Antibody Fv variants against a phosphate ABC transporter permease

The target, a phosphate ABC transporter permease from Gammaproteobacteria, or possibly one domain of it: MIRIEKELTIINKLGLHARAATELVKLATSFSADILVQKDGKSVSANSVLGLMMLEGSQNKQVKVVCEGDDAEAAMEAIEALFSARFNEDE

The starting antibody Fv: VH: QVQLVQSGAEVKKPGASVKVSCKGSGYDFSEGSIHWVRQAPGQRLEWIGEILLAYRIKKYNQKFKGRVTLTVDISASTAYMELSSLRSEDTAVYYCARALREPDFNGVDIWGQGTLVTVSS VL: DVVMTQSPLSLPVTPGEPASISCRSSQSLLSILGTNRLNWYLQKPGQSPQLLIYGASNRYSGVPDRFSGSGSGTDFTLKISRVEAEDVGVYYCMQQYSTPVTFGQGTKVEIK

Predicted structure:
């Protein structure tokens, strides 16, 4: 069992809004690892679009991502790439 | 009706390969994953592997390393499990099963009817 | 690998009486999401397994309310409040916490 935690910065202009949250859920649910996203004392599963939106992640805010499972390393790498790509948004 | 329908029974000789198909209907087949599980006569269920369908991520039980290949044809809503270098101890009923990873449900819920594979010399 | 241990392995019951099946895991099944990755299945003779309980305590759609699951961490219980003739078969617990996914030995419930 592998557990990896990283703080990731939200860099897209609109932040963790409905489309961005949907992209994250699509990616996260493709792994078997359990994935938790935390901000301001709140913890939500990365398989819930509504949960992710409730974090109110705006541009330049940080979230803590926790991946736990046999593929946790691959999951974290993919999630980092998605954050760095601004959730595939132009800005 | 969510269903998984598997290919028919097979009889093989040691050293051969078998490919079992698993066709899904009644749901978006690209969602979630397909598990493969077998049950030898009188034995408990034994997990073979899983293919997560959105990104074709594959997980294998190390017991079967190198002998199992999991594939999928999304357009045909069909998953496949190929087991090579068959031995008599591979005689079992092979099941496919759907798993979903949703906020309100994370689990393996729908199973195919099973495919008997008999390996005999 | 996570070892799943069921007891009893054989459970003869009289129809209308309760049944209780224990499942113990060699490691905690409680995920960081706060859910136990433990499912219960019934395999009727000649059939594939069917899901009864997921997440240790959640009844799957269409499963009668006489089935209930409880427990957390390493110790889990499936209860049938009143066994009916259609409930005979082998019951398995399954952990989905870590790979390889593993099952208990099974508990054969039969009418005596």
């Amino acid at each position: 069992m592998i557990r990896i935690e990283k703080e990731l910065t939200i860099i897209n202009k609109l932040g963790l809004h409905a489309r961005a949250a949907t992209e994250l859920v699509k990616l996260a649910t493709s792994f078997s690892a359990d994935i938790l996203v935390q901000k301001d004392g709140k913890s939500v599963s990365a398989n819930s679009v509504l949960g992710l939106m409730m974090l109110e992640g705006s541009q330049n805010k940080q979230v803590k991502v926790v991946c736990e499972g046999d593929d946790a390393e691959a999951a974290m790498e993919a999630i980092e790439a998605l954050f760095s790509a601004r959730f595939n948004e132009d800005e | 009706q969510v269903q998984l329908v598997q290919s028919g029974a097979e009889v093989k000789k040691p050293g051969a390969s078998v490919k079992v198909s698993c066709k899904g209907s009644g749901y978006d087949f690209s969602e979630g994953s397909i598990h493969w599980v077998r049950q030898a006569p009188g034995q408990r269920l034994e997990w073979i592997g899983e293919i997560l369908l959105a990104y074709r991520i594959k997980k294998y039980n190390q017991k079967f390393k190198g002998r199992v290949t999991l594939t999928v044809d999304i357009s045909a809503s069909t998953a496949y499990m190929e087991l090579s270098s068959l031995r008599s101890e591979d005689t079992a009923v092979y099941y496919c099963a759907r798993a979903l990873r949703e906020p309100d449900f994370n689990g393996v819920d729908i199973w195919g009817q099973g495919t008997l594979v008999t390996v005999s010399s | 690998d996570v070892v799943m241990t069921q007891s009893p392995l054989s459970l003869p019951v009289t129809p209308g009486e309760p049944a209780s099946i224990s499942c113990r895991s060699s490691q905690s099944l409680l995920s960081i999401l706060g859910t136990n990755r433990l499912n219960w299945y019934l395999q009727k003779p000649g059939q594939s397994p069917q899901l009864l309980i997921y997440g240790a305590s959640n009844r799957y759609s269409g499963v009668p309310d006489r089935f209930s699951g409880s427990g957390s961490g390493t110790d889990f219980t499936l209860k049938i409040s009143r066994v009916e003739a259609e409930d005979v078969g082998v019951y398995y617990c399954m952990q989905q916490y870590s790979t390889p996914v593993t099952f208990g030995q099974g508990t054969k419930v039969e009418i005596k």

Each chain is numbered sequentially. Antibody residues carry the prefix VH or VL, and unprefixed residues belong to the target. All structures were predicted, and every outcome rests on scoring their interfaces, with nothing measured.

At the start, CDR-H2 covered L27, S30 and F31, where a helix runs into a loop, and CDR-H3 reached F31 to D34 and N47. CDR-L1 lay on a strand surface formed by D34, L36, S45, V66 and E68, while CDR-L3 met M1, E68 and D70. The site thus combined nonpolar patches with several acidic side chains.

1. VH P103E was superior to the starting design by the score and became the running best. Proline had rested against N47, whereas glutamate lay against S48 and hydrogen-bonded to it. A flexible acceptor probably suited this polar loop, even though VH R101 lost its salt bridge to D34 and its bond to the A33 backbone.

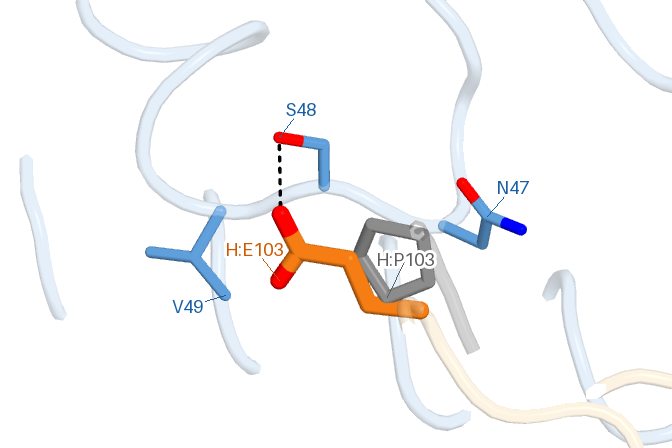
VH P103E beside N47 and S48, with the old side chain gray, the new one orange and target residues blue. Here and below, any dashes link polar atoms that lie close in one sampled model; only those that persist from model to model count as bonds in the text.

2. VL S98D also scored as superior and was kept. Serine had only grazed M1 and D70. Aspartate packed against M1, and VH A54 gained contact with S30. The added packing may have outweighed the cost of placing a negative charge near D70.

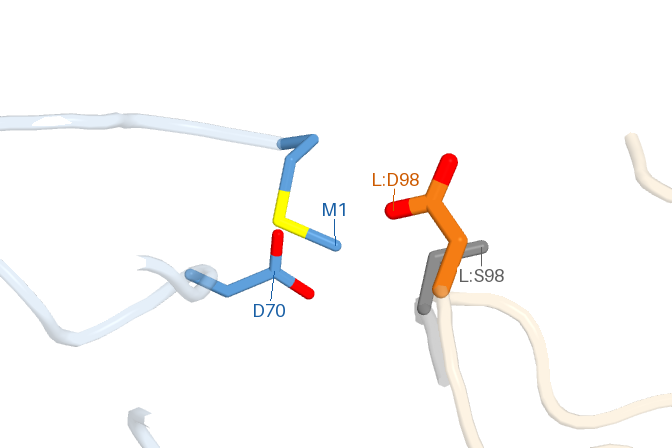
VL S98D with M1 and D70.

3. VL I32Q was inferior to the running best. Isoleucine had spanned D34, L36, V66 and E68. Glutamine hydrogen-bonded to the backbone of D34 and V66 but packed only against D34 and L36. Polar bonds were apparently a poor exchange for nonpolar coverage of these strands.

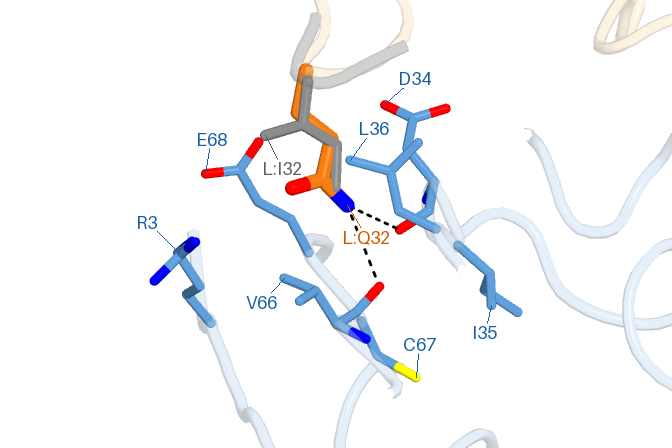
VL I32Q among D34, L36, V66 and E68.

4. With VL Y97N, the design was far inferior by the score. Tyrosine had lain against M1, which the shorter asparagine scarcely reached, and VL I32 lost contact with V66. Methionine packs well against aromatic rings, so removing the ring was a likely cause.

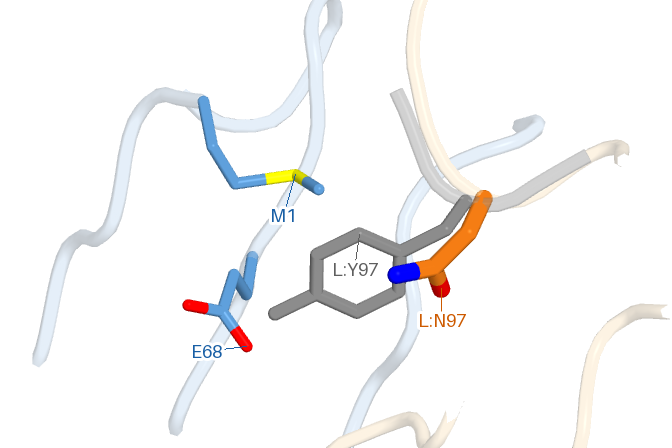
VL Y97N near M1 and E68.

5. VH L52I/Y55L, together with VL Y97W, proved far inferior. VH residue 52 shifted from F31 and S32 to S30, VH residue 55 lost L27, and the tryptophan retained M1. Gains elsewhere, including a salt bridge from VH K59 to D71, did not compensate. This round alone could not assign the loss to any one substitution.

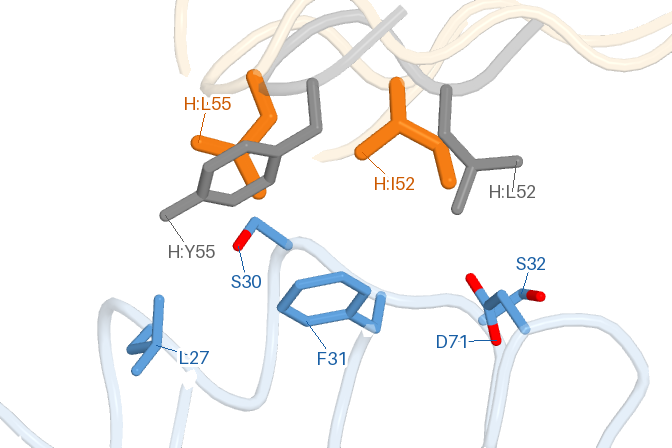
VH L52I/Y55L with L27, S30, F31 and S32.

6. VH K59F scored about level with the running best and was not adopted. Lysine's hydrogen bond to S32 gave way to phenylalanine packing against D70 and D71. The lost polar bond and the added surface contact may have roughly cancelled.

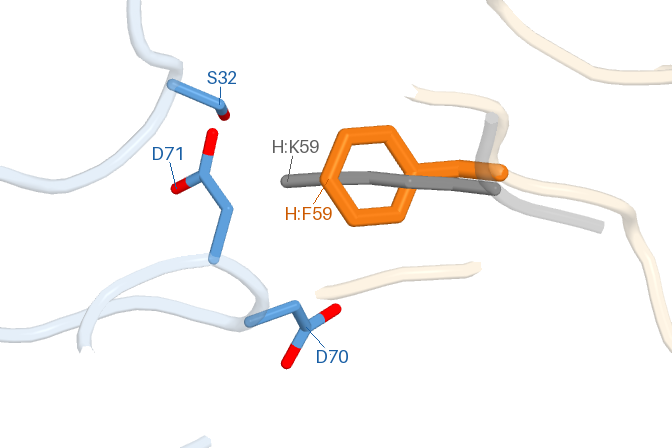
VH K59F beside S32, D70 and D71.

7. The score rated VH Y55P superior, making it the new running best. Tyrosine had touched L27, S30 and F31, and proline kept only the latter two. The large ring was evidently dispensable. A compact residue may have fitted better at the helix end, but the contacts alone did not explain the gain.

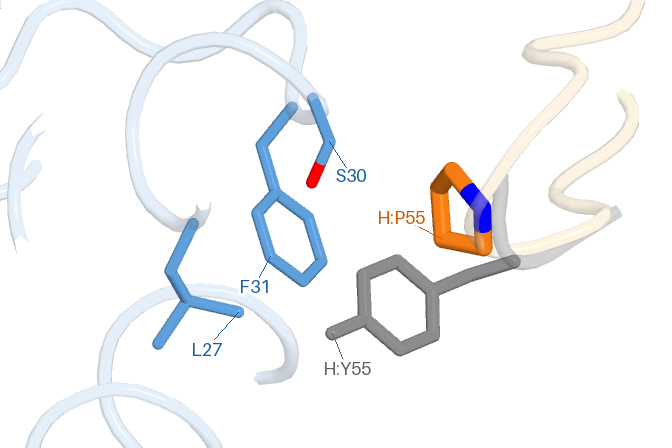
VH Y55P with L27, S30 and F31.

8. VH I57Y gave a far inferior design. Isoleucine had packed against F31, while tyrosine made only glancing contact with F31 and D71. VH P55 also lost F31, VH L52 lost S32, and VL I32 lost L36, suggesting that the bulkier ring disturbed the seating of both chains.

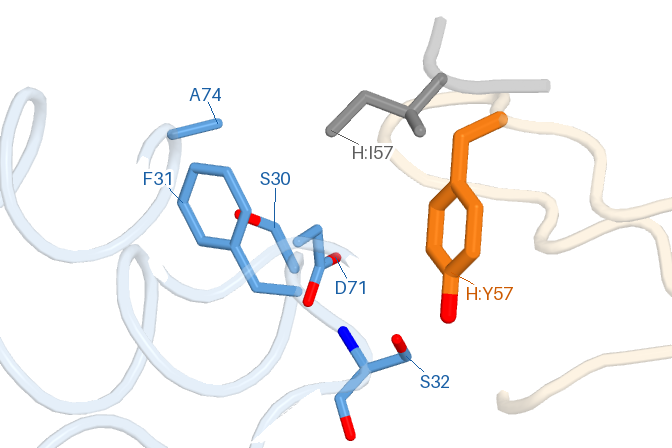
VH I57Y near F31 and D71.

9. VH R101Q left the score essentially unchanged and was set aside. Both arginine and glutamine packed against S32. The arginine had already lost its salt bridge in round 1, so its charge probably contributed little by this stage.

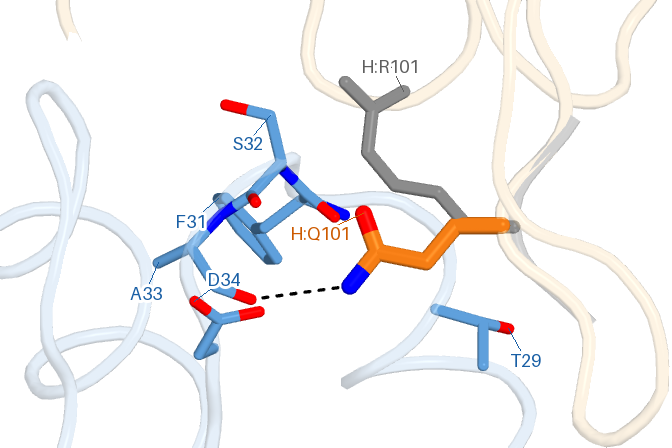
VH R101Q with T29, F31, S32 and D34.

10. By the score, VL T99H was far inferior. Histidine preserved threonine's hydrogen bond to D70 and added packing there, so the local contacts offered no explanation. However, the same contacts with F31, S32 and L36 disappeared elsewhere as in round 8, hinting that the larger residue shifted the whole interface.

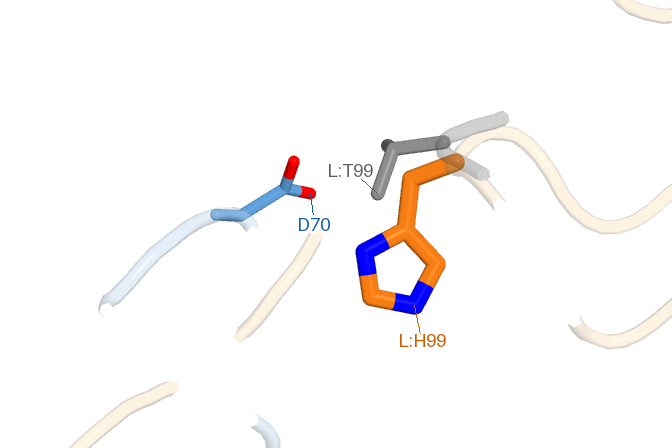
VL T99H beside D70.

11. VH P55V/R101F, combined with VL L33V, was superior, and all three substitutions were carried forward. VH F101 covered T29, F31 and S32, where arginine had met only S32. VH V55 kept F31 but released S30, and VL V33 retained leucine's contacts with D34, L36 and S45. Meanwhile VH L52 moved from F31 and S32 to D71, which also formed a salt bridge with VH K59. Broader aromatic packing plausibly helped, although no substitution was tested alone.

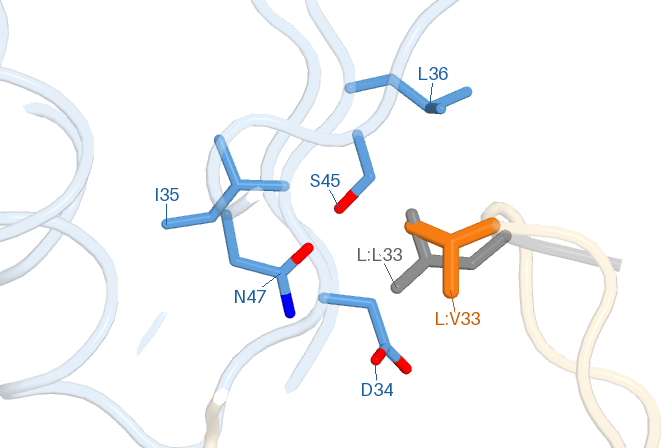
VL L33V with D34, L36 and S45.

12. VL S31R was on a par with the running best, which stayed in place. Serine had hardly reached D34. Arginine formed a salt bridge to it, bonded to the E68 backbone and packed against both residues and M1. These additions brought no net benefit, perhaps because burying charged groups is costly, or because VL I32 lost D34 and VH L52 lost D71.

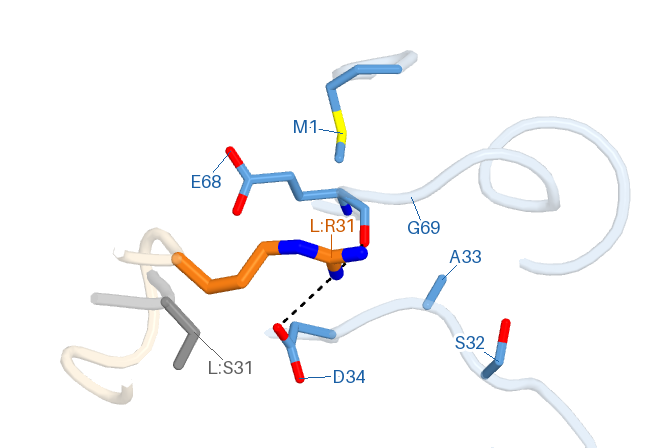
VL S31R among M1, D34 and E68.

13. VH G32Q scored as far inferior. This CDR-H1 glycine had just brushed T29, and glutamine found no stable partner on the target. Direct contacts explained little; the loop may have needed glycine's small size or backbone freedom.

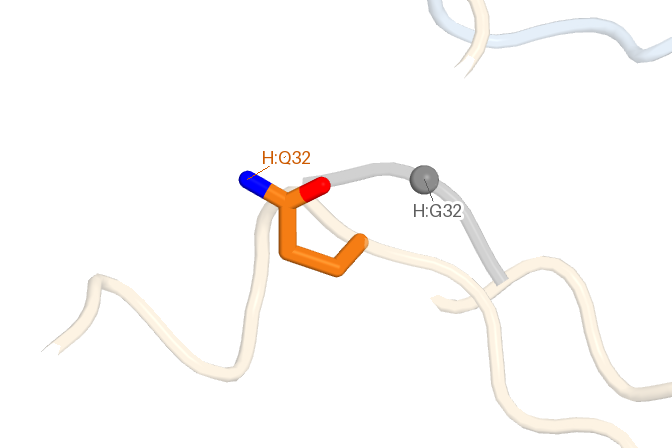
VH G32Q, with no target residue near enough to be drawn.

14. VL I32R was far inferior to the running best. Isoleucine had covered D34, L36, V66 and E68, but the arginine variant could not be placed reliably on the target. Despite the nearby acids, a long charged side chain probably suited L36 and V66 poorly.

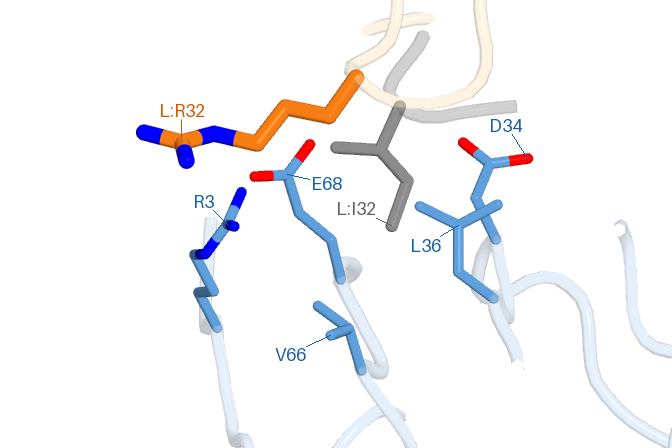
VL I32R laid onto the earlier design's pose, with R3, D34, L36, V66 and E68.

15. VL V33I made no appreciable difference to the score, and valine was retained. Isoleucine kept D34 and L36 but lost S45. This position appeared to tolerate a small change in aliphatic size.

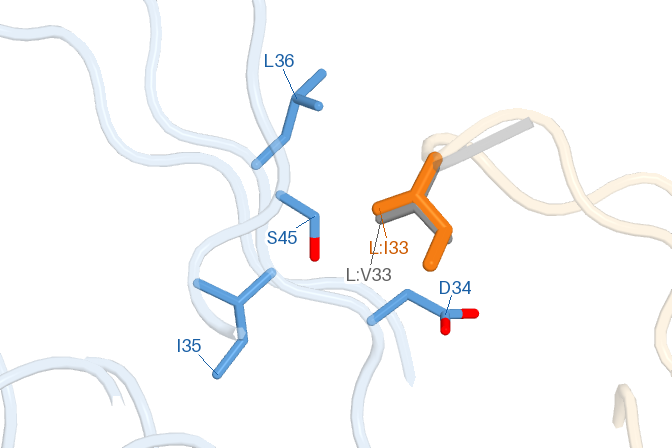
VL V33I beside D34, L36 and S45.

16. The score placed VL I32W as far inferior. No dependable arrangement of the complex emerged to compare with isoleucine's fit across the strands. Since glutamine and arginine had also fared worse, the position seemed to need modest size as well as nonpolar character.

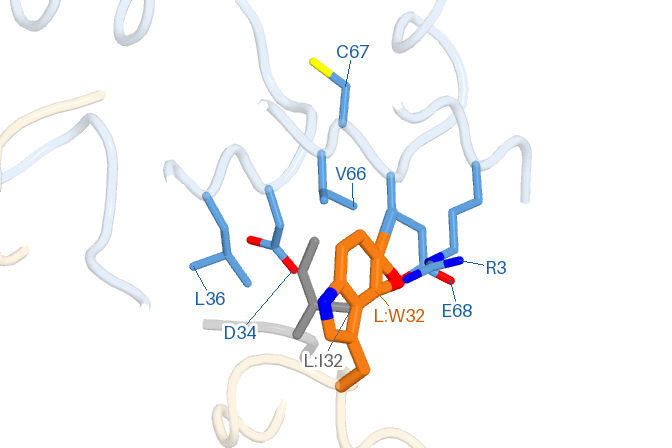
VL I32W with D34, L36, V66 and E68.

17. VL Y97W on its own was comparable to the running best and was not kept. Tryptophan maintained the packing against M1 without tyrosine's hydrogen bond to E68. Taken with round 4, this suggested that the ring mattered more than the hydroxyl. It also pointed toward the VH substitutions as the liability in round 5, although the background had since changed.

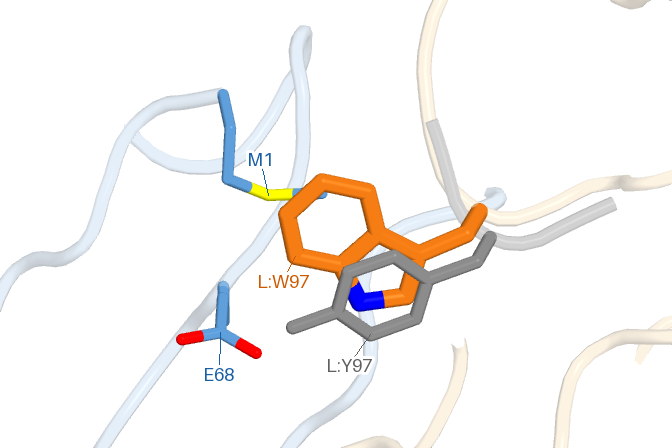
VL Y97W near M1 and E68.

The best design overall came from round 11. It differed from the start by VH Y55V/R101F/P103E and VL L33V/S98D, was far superior to it by the score, and had a confidently predicted interface.

Its sequence: VH: QVQLVQSGAEVKKPGASVKVSCKGSGYDFSEGSIHWVRQAPGQRLEWIGEILLAVRIKKYNQKFKGRVTLTVDISASTAYMELSSLRSEDTAVYYCARALFEEDFNGVDIWGQGTLVTVSS VL: DVVMTQSPLSLPVTPGEPASISCRSSQSLLSIVGTNRLNWYLQKPGQSPQLLIYGASNRYSGVPDRFSGSGSGTDFTLKISRVEAEDVGVYYCMQQYDTPVTFGQGTKVEIK

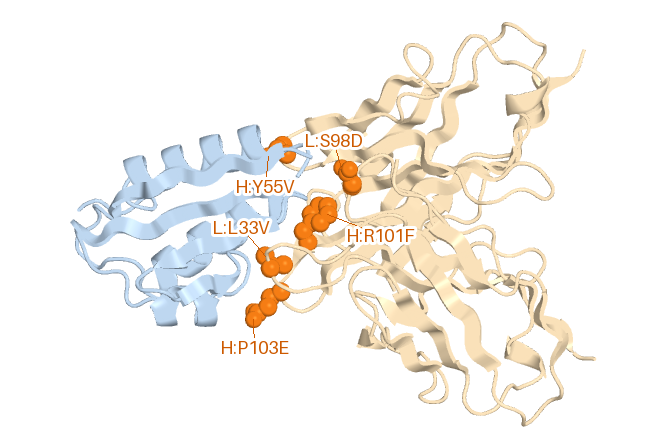
The final complex, with the target pale blue, the binder pale orange and side chains that differ from the start as orange spheres.

On the target's strands, the predictions favored aliphatic side chains: isoleucine at VL 32 over L36 and V66, and valine or isoleucine at VL 33, with VL R37 pairing with D34. In CDR-L3 they favored an aromatic ring at VL 97 and aspartate at VL 98 against M1, and threonine at VL 99 bonding to D70. Around F31, the preferred combination was a compact residue at VH 55, isoleucine at VH 57 and phenylalanine at VH 101. Glutamate at VH 103 supplied a hydrogen bond to S48, while VH L52 and VH K59 met D71.

The predictions disfavored polar, charged or bulky replacements at VL 32, loss of the ring at VL 97, and the larger residues tried at VH 32, VH 57 and VL 99. Extra hydrogen bonds or salt bridges did not reliably improve predicted binding, particularly when existing packing was lost along the way.